Target, a SocA-like Panacea domain-containing antitoxin protein from Gammaproteobacteria (the sequence may be one domain of it): MTHKALSVAAAMLEKARDRNIYLTPMQLLKLVYIAHGWTLGLLSRPLVDDDVEAWRYGPVIPAVYHAVKHYRDSPVSRIDTATPAHLDPEEADIVDQVLTIYGDKNGIMLSSITHQPNTPWDKTWRSFGKNAVISNDVIEAHYASLYEKSKPQETSPA
Starting binder, a 78-residue minibinder: MTKKEFMELIVEEAKKVKTEEELKKLKEKVKSKIRSMSSSPIVQDPLNTVDHLDPAQLAYFVVLYFGTDKDLKDFLNQ

In silico complex, binder last:
Amino acid sequence: MTHKALSVAAAMLEKARDRNIYLTPMQLLKLVYIAHGWTLGLLSRPLVDDDVEAWRYGPVIPAVYHAVKHYRDSPVSRIDTATPAHLDPEEADIVDQVLTIYGDKNGIMLSSITHQPNTPWDKTWRSFGKNAVISNDVIEAHYASLYEKSKPQETSPA
Amino acid sequence: MTKKEFMELIVEEAKKVKTEEELKKLKEKVKSKIRSMSSSPIVQDPLNTVDHLDPAQLAYFVVLYFGTDKDLKDFLNQ
Repeated sequence: MTHKALSVAAAMLEKARDRNIYLTPMQLLKLVYIAHGWTLGLLSRPLVDDDVEAWRYGPVIPAVYHAVKHYRDSPVSRIDTATPAHLDPEEADIVDQVLTIYGDKNGIMLSSITHQPNTPWDKTWRSFGKNAVISNDVIEAHYASLYEKSKPQETSPA
Repeated sequence: MTKKEFMELIVEEAKKVKTEEELKKLKEKVKSKIRSMSSSPIVQDPLNTVDHLDPAQLAYFVVLYFGTDKDLKDFLNQ
């Protein structure tokens, strides 16, 4: 089951607040994308049903950007147009881990890791240019590959 | 050692790197620190990023990953 990105962002803010983490628009935007990527890579299904676009400074979900850009560099307190998504246990676990690992990283760090060569952003940017949709297939392949690299290397036969 | 002390150590050691072997050892220090903070597969993204960095990029990365916003400002103003 997929969710609206704004509802996932609202759930992210709720979970962040419980951790005393206060997210700027850039942090929130990137964390929602990262959670979507790991959901694709770990669960083979999308977290959000919104399009992800390749913008100059990395992947963006435009609905989230527009909803929170008025906060500028200040913490986002709420998303007025959405209620927090009801995440299932696997989705919630991924969002919780994303917050635990990345919730204290500033937006520059988060943009940097999603903006590297050969990322879904880079492949889309180089092939189709700015504002092009980054397909879920490209995102899934990338995060699935990262997951495979995270596994203990198989020991050679002794 | 604090995160700030670790960050400062790596920044200084990156300036002294002369060989690929020295860079590989420095990268392993950074990756080991990241792994010590979490066993989640989600840390594989920054681990993979570290593998592709040159010494200057590695210094910048550890400031971004371990430092505060003030540390980043200070680093960029040097």

The site on the target is built mainly from helices. Its centre is greasy and aromatic, with W38, I101, Y102, M109, L146 and Y147 exposed to the binder. Polar and charged residues lie among and around them: Q97, K105, N106, Q116, K149 and S150.

The starting binder covers this surface with three stretches. The third helix does most of the work. I42 sits among the target's W38, Q97, I101 and Y102 and also makes a backbone hydrogen bond to Y102. P41 rests on Y147, V43 on I101, P46 on Y102 and D45 on L146. Q44 lies along L146, K149 and S150, while N48 touches L146 and hydrogen-bonds to K149, and T49 meets Q116. Just before this helix, S40 hydrogen-bonds to Q97. On the fourth helix, F61, L64 and Y65 gather around M109, with L64 also reaching I108 and Y65 reaching K105. At the start of the fifth, D69 hydrogen-bonds to N106.

Structures and outcomes here are all computed, none measured, and real binding may differ. Each round changes the current reference, the best design so far, and is compared with it.

Round 1: positions 64 and 69

The changes are L to F at position 64 and D to S at position 69. In the reference, L64 packs against the target's I108 and M109, and D69 hydrogen-bonds to N106. The paired change is predicted to hurt binding, by a large margin, and the reference stays. The model does not settle on a placement for the variant, so no new contacts can be read. One plausible reason is size: phenylalanine is bulkier than the leucine it replaces, and serine is shorter than aspartate. The pair does not show which matters more.

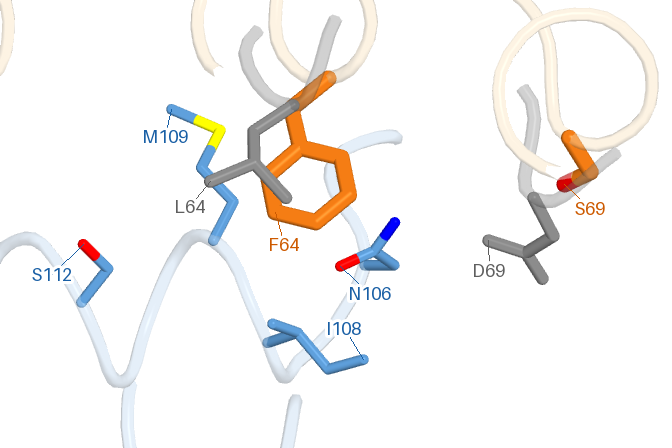
L64F and D69S near the target's N106, I108, M109 and S112, with the old side chains in gray, the new ones in orange and the target's residues in blue. Dashes in these pictures mark polar contacts in a single prediction; the discussion ignores those that don't recur across predictions.

Round 2: positions 48 and 69

The changes are N to L at position 48 and D to E at position 69. N48 touches the target's L146 and hydrogen-bonds to K149; D69 hydrogen-bonds to N106. For this variant, predicted target affinity versus the reference is much lower, so the reference is kept. L48 still packs on L146 but has lost the bond to K149, and E69 holds no lasting contact. Nearby, Q44 now reaches W38, and D45 hydrogen-bonds to W38 and touches Y143. These gains evidently do not compensate in the model. Leucine cannot hydrogen-bond through its side chain, which probably contributes, though the loss at position 69 may count as well.

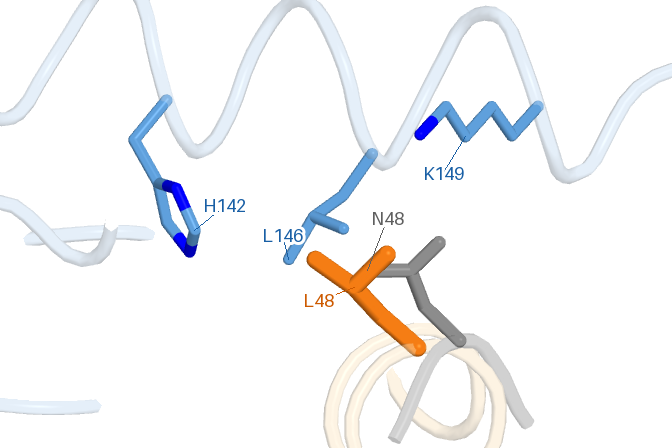
N48L beside the target's H142, L146 and K149.

Round 3: positions 41 and 44

The changes are P to L at position 41 and Q to P at position 44, both on the third helix. P41 packs on the target's Y147, and Q44 lies against L146, K149 and S150. Together they are computed to be strongly unfavorable for binding, and the reference is unchanged. The variant has no reliably modelled position on the target, so its contacts stay unknown. A likely factor is that proline at position 44 gives up glutamine's long polar side chain, but the leucine at position 41 could be just as responsible.

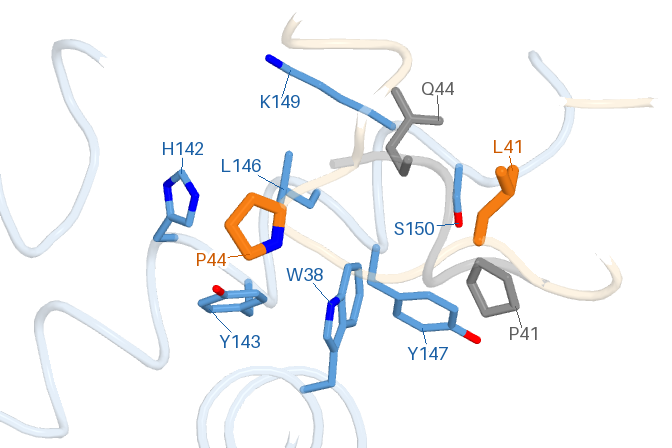
Q44P and P41L, laid onto the earlier design's pose, with the target's W38, Y143, L146, Y147, K149 and S150 among the residues drawn.

Round 4: positions 45 and 46

The changes are D to G at position 45 and P to S at position 46. D45 packs on the target's L146, and its neighbour P46 packs on Y102. The model expects this pair to hurt binding badly, and the reference carries on. The predicted complex is too uncertain for new contacts to be named. Glycine has no side chain with which to touch L146, and serine is smaller and more polar than proline beside an aromatic ring. Either loss could contribute.

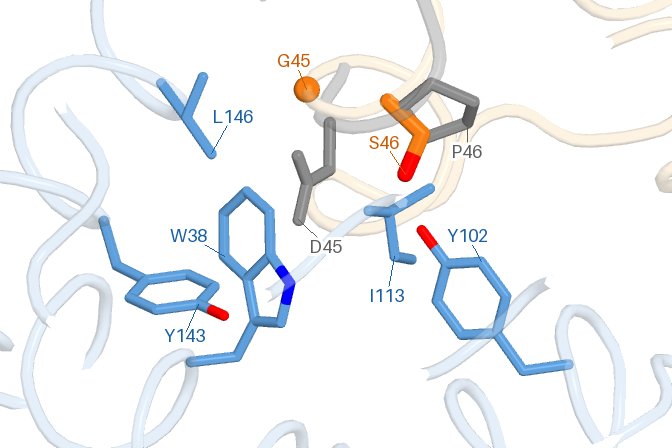
D45G and P46S, laid onto the earlier design's pose, near the target's W38, Y102, I113, Y143 and L146.

Round 5: positions 41 and 45

The changes are P to G at position 41 and D to G at position 45. As before, P41 covers the target's Y147 and D45 touches L146. Predicted affinity versus the reference is much lower, and the reference holds. Again the model finds no dependable placement. Two side chains that met the target have been removed at once, which is probably reason enough for a weaker prediction, but the share of each cannot be told.

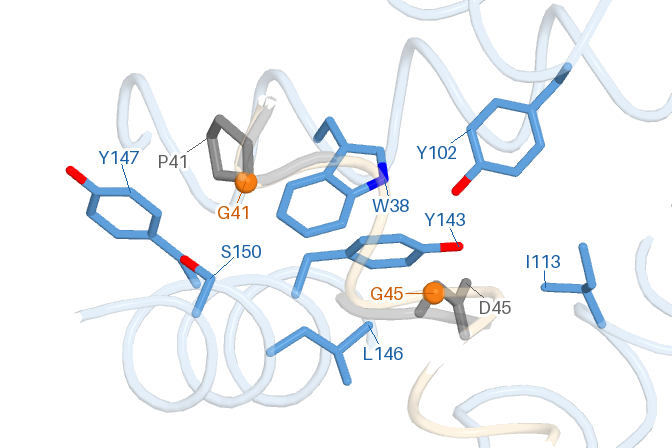
D45G and P41G near the target's W38, Y102, Y143, L146 and Y147.

Round 6: positions 39 and 52

The changes are S to K at position 39, in the loop before the third helix, and H to N at position 52, towards that helix's far end. Neither S39 nor H52 has a lasting contact with the target. The pair is predicted to be favorable for binding, a plain improvement, and this variant becomes the new reference. K39 still touches nothing on the target, while N52 comes just within reach of Q116. Asparagine's polar amide suits a glutamine neighbour, but so slight a contact does not fully explain the gain.

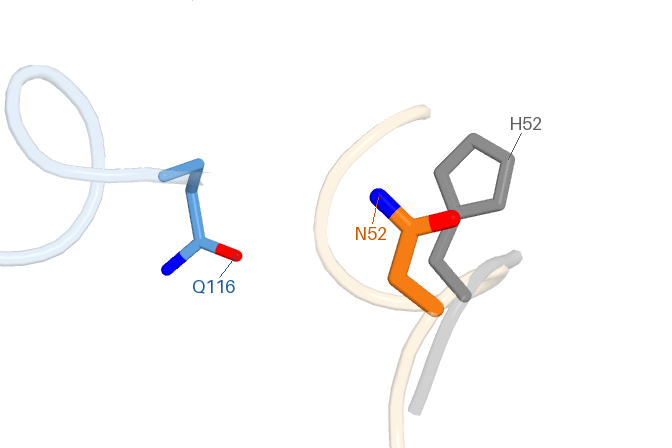
H52N beside the target's Q116.

Round 7: positions 38 and 69

The changes are S to Y at position 38 and D to Y at position 69. In the new reference, S38 makes only marginal contact with the target's I101, and D69 is similarly light against N106. The change is predicted to hurt binding severely, and the reference stays. Y38 does pack on I101, yet Y69 has no stable partner. The added contact at position 38 therefore does not rescue the pair. Replacing a small acidic side chain with a large aromatic one beside polar N106 may be part of the cost.

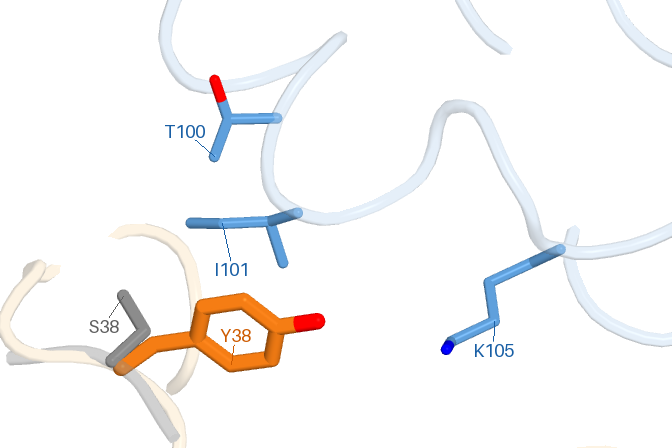
S38Y near the target's T100, I101 and K105.

Round 8: positions 41 and 72

The changes are P to K at position 41 and L to Y at position 72, on the fifth helix. P41 packs on the target's Y147; L72 lies at the margin of N106 and I108. This variant's predicted affinity is far below the reference's, so it is set aside. K41 keeps Y147 and adds L42, Y72 packs on I108, and D45 gains a hydrogen bond to Y102. However, I42 loses its backbone hydrogen bond to Y102. That loss at the centre is a possible reason, since the changed residues themselves gain contacts.

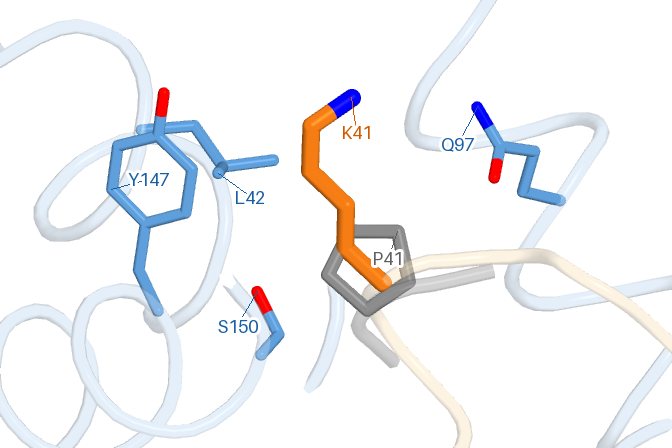
P41K near the target's L42, Q97, Y147 and S150.

Round 9: positions 46 and 64

The changes are P to N at position 46 and L to F at position 64. P46 packs on the target's Y102, and L64 on I108 and M109. The pair is modelled as highly unfavorable for binding, and the reference remains. No trustworthy arrangement emerges from which to read contacts. Asparagine is more polar than proline against the face of Y102, and phenylalanine is larger than leucine; either may be poorly accommodated, and the round cannot separate them.

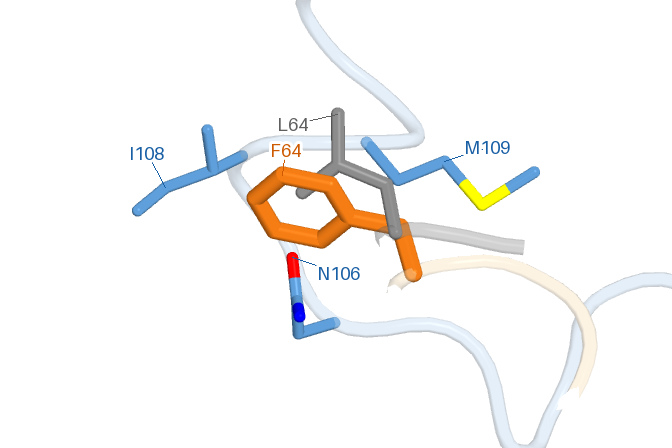
L64F near the target's N106, I108 and M109.

Round 10: positions 49 and 64

The changes are T to D at position 49 and, once more, L to F at position 64. T49 packs on the target's Q116, and L64 on I108 and M109. The model predicts that this change hurts binding by a wide margin; the reference is retained. The variant's position on the target is not resolved with confidence. Aspartate brings a negative charge where threonine had a small neutral side chain, which may be costly, but the bulkier F64 is an equally possible cause.

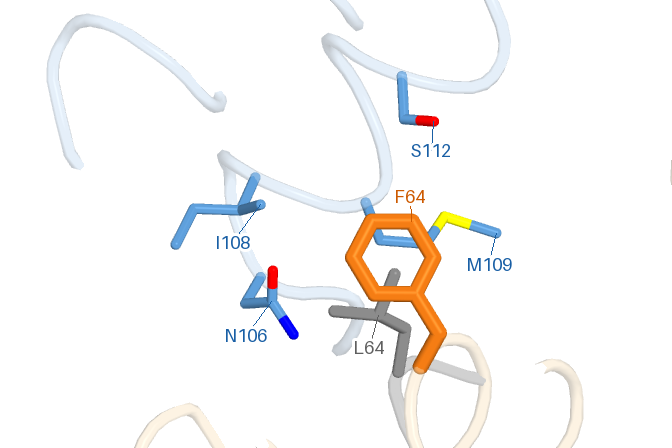
L64F near the target's N106, I108, M109 and S112.

Round 11: positions 42 and 65

The changes are I to V at position 42 and Y to E at position 65. I42 is the central contact, packing on the target's W38, Q97, I101 and Y102 with a backbone hydrogen bond to Y102. Y65 packs on K105 and M109. Predicted affinity versus the reference is much lower, and the reference does not change. The modelled pose is too unsure to show what replaces these contacts. Valine is only slightly smaller than isoleucine, whereas glutamate swaps an aromatic ring for a charge beside M109, so the second change looks the likelier burden, though this is not isolated.

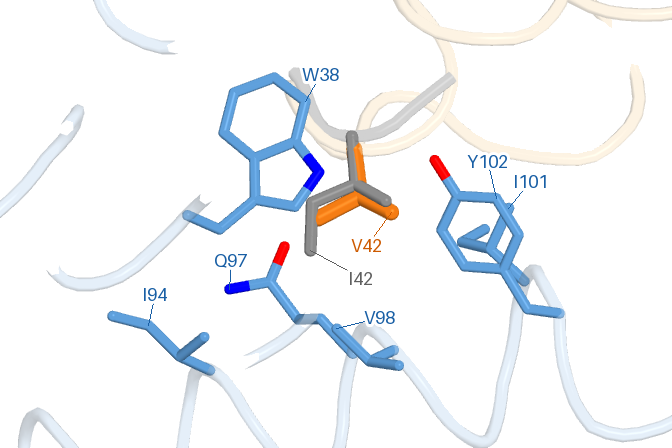
I42V near the target's W38, I94, Q97, V98, I101 and Y102.

Round 12: positions 47 and 75

The changes are L to I at position 47, on the third helix, and F to Y at position 75, on the fifth. Neither L47 nor F75 has a lasting contact with the target. The pair is predicted to be favorable for binding, a plain gain, and it becomes the new reference. I47 and Y75 do not touch the target either, so the contacts leave the improvement unexplained. An effect within the binder itself is possible but not shown.

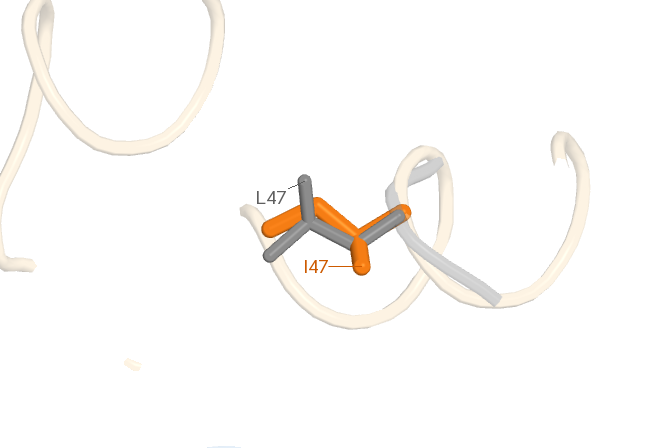
L47I on the third helix, where no target residue is close enough to be drawn.

Round 13: positions 42 and 65

The changes are I to A at position 42 and Y to F at position 65. I42 still packs on the target's W38, Q97, I101 and Y102 and holds its backbone hydrogen bond to Y102, and Y65 lies on K105 and M109. The model expects the change to hurt binding, plainly though not drastically, and the reference stays. A42 keeps W38 and the backbone bond but no longer packs on Q97, I101 or Y102. F65 keeps both of its partners, and P41 gains W38. The likely reason is alanine's smaller size, which leaves much of the central surface uncovered.

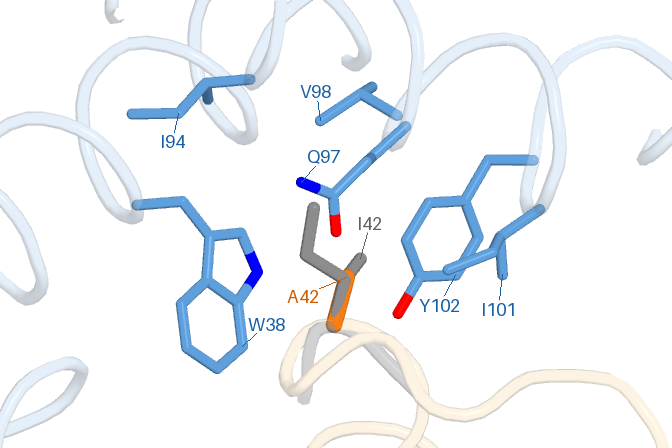
I42A near the target's W38, I94, Q97, V98, I101 and Y102.

Round 14: positions 44 and 65

The changes are Q to N at position 44 and Y to D at position 65. Q44 spans the target's L146, K149 and S150; Y65 packs on K105 and M109. The variant's predicted affinity is much lower than the reference's, and it is not carried forward. Its contacts cannot be assigned with any confidence. Asparagine is shorter than glutamine, and aspartate loses the aromatic ring that covered M109. Both could weaken the interface, with no way here to divide the effect.

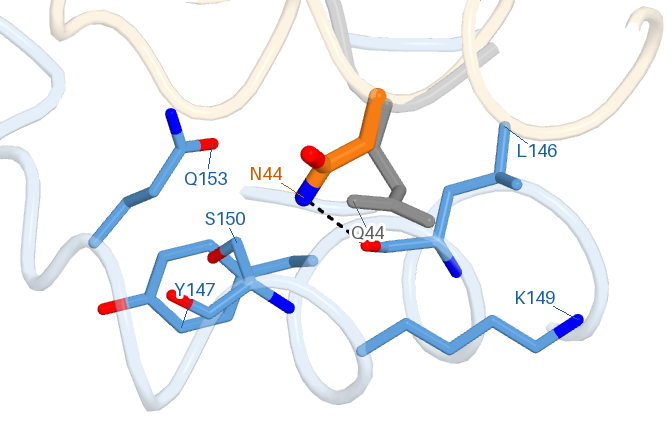
Q44N near the target's L146, Y147, K149, S150 and Q153.

Round 15: positions 52 and 65

The changes are N to D at position 52 and Y to A at position 65. In the current reference, N52 hydrogen-bonds to the target's Q116, and Y65 packs on K105 and M109. Together they are predicted to be very unfavorable for binding, and the reference is kept. D52 has no stable contact, and A65 only grazes K105, leaving M109 without this partner. Alanine is too small to replace the tyrosine ring, a probable reason that sits alongside the lost bond to Q116.

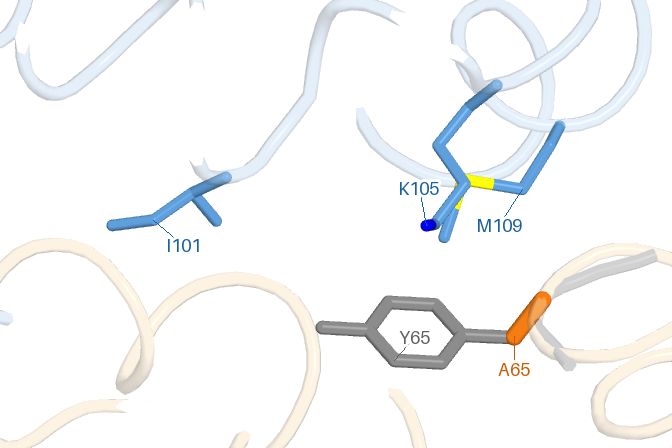
Y65A near the target's I101, K105 and M109.

Round 16: positions 44 and 46

The changes are Q to Y at position 44 and P to A at position 46. Q44 packs on the target's L146, K149 and S150, and P46 on Y102. The change is predicted to help binding, plainly, and the variant becomes the new reference. Y44 keeps K149 and S150 and exchanges L146 for W38. A46 still packs on Y102 and adds a backbone hydrogen bond to it, as does V43. P41 now reaches W38, and D45 gives up L146 for a hydrogen bond to W38. An aromatic side chain suits W38, which may explain part of the gain, but the two changes are not tested apart.

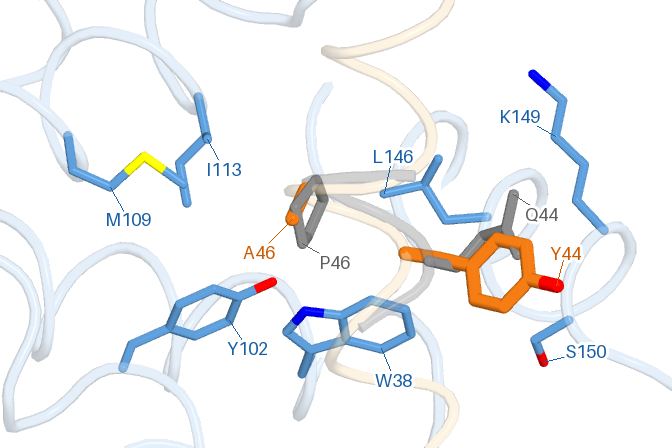
Q44Y and P46A near the target's W38, Y102, L146, K149 and S150.

Round 17: positions 61 and 64

The changes are F to R at position 61 and L to G at position 64. F61 packs on the target's M109, and L64 on I108 and M109. Predicted affinity versus the reference is lower, a plain loss, and the reference stands. R61 shifts to I113, and G64 only skims K105 and M109. Y65 loses M109, L72 gains N106, and N52 trades its bond to Q116 for one to the backbone of P117. The probable reason is that a charged residue and one without a side chain cover greasy M109 less well.

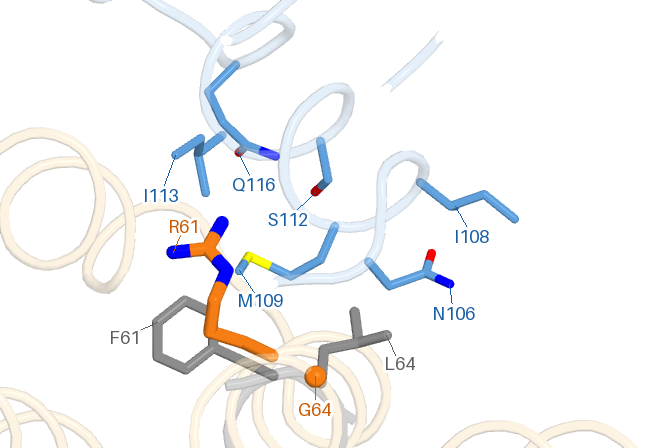
L64G and F61R near the target's N106, I108, M109, I113 and Q116.

The overall best design

The best design is the reference set in round 16. It carries K39, Y44, A46, I47, N52 and Y75, and its predicted binding is far better than the starting design's.

Final binder: MTKKEFMELIVEEAKKVKTEEELKKLKEKVKSKIRSMSKSPIVYDAINTVDNLDPAQLAYFVVLYFGTDKDLKDYLNQ

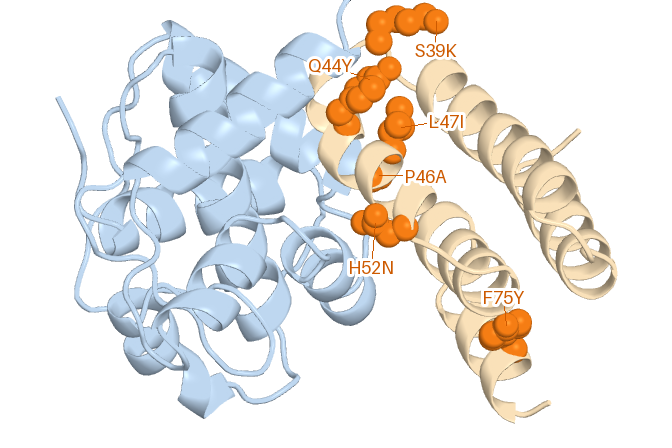
The whole final complex, with the target in pale blue, the binder in pale orange and the side chains that differ from the start as orange spheres.

What this target wants from a binder

The predictions favor a third helix that lays a greasy, well-filled surface over the target's W38, I101 and Y102. Position 42 is its centre and favors isoleucine: alanine covers less, and even valine appears in a losing pair. Position 41 favors proline, since leucine, glycine and lysine all fall in losing pairs. Position 44 favors a long side chain, with tyrosine best so far because it reaches W38 while keeping K149 and S150. At position 46, alanine beside Y102 does well in company with Y44, while serine and asparagine occur only in losing pairs.

Polar contacts frame this core. Aspartate at position 45, asparagine at 48 and asparagine at 52 can bond to W38, K149 and Q116 respectively, and the predictions favor keeping them. Position 69 tolerates none of the replacements tried, though always alongside another change.

Around M109, phenylalanine at 61, leucine at 64 and tyrosine at 65 are favored. At 64, both the larger phenylalanine and the empty glycine belong to losing pairs. At 65, acidic residues and alanine are best avoided; phenylalanine keeps the contacts, so its own effect remains open. Finally, the gains that came with K39, I47 and Y75 are a reminder that residues away from the target can accompany better predictions for reasons the contacts do not reveal.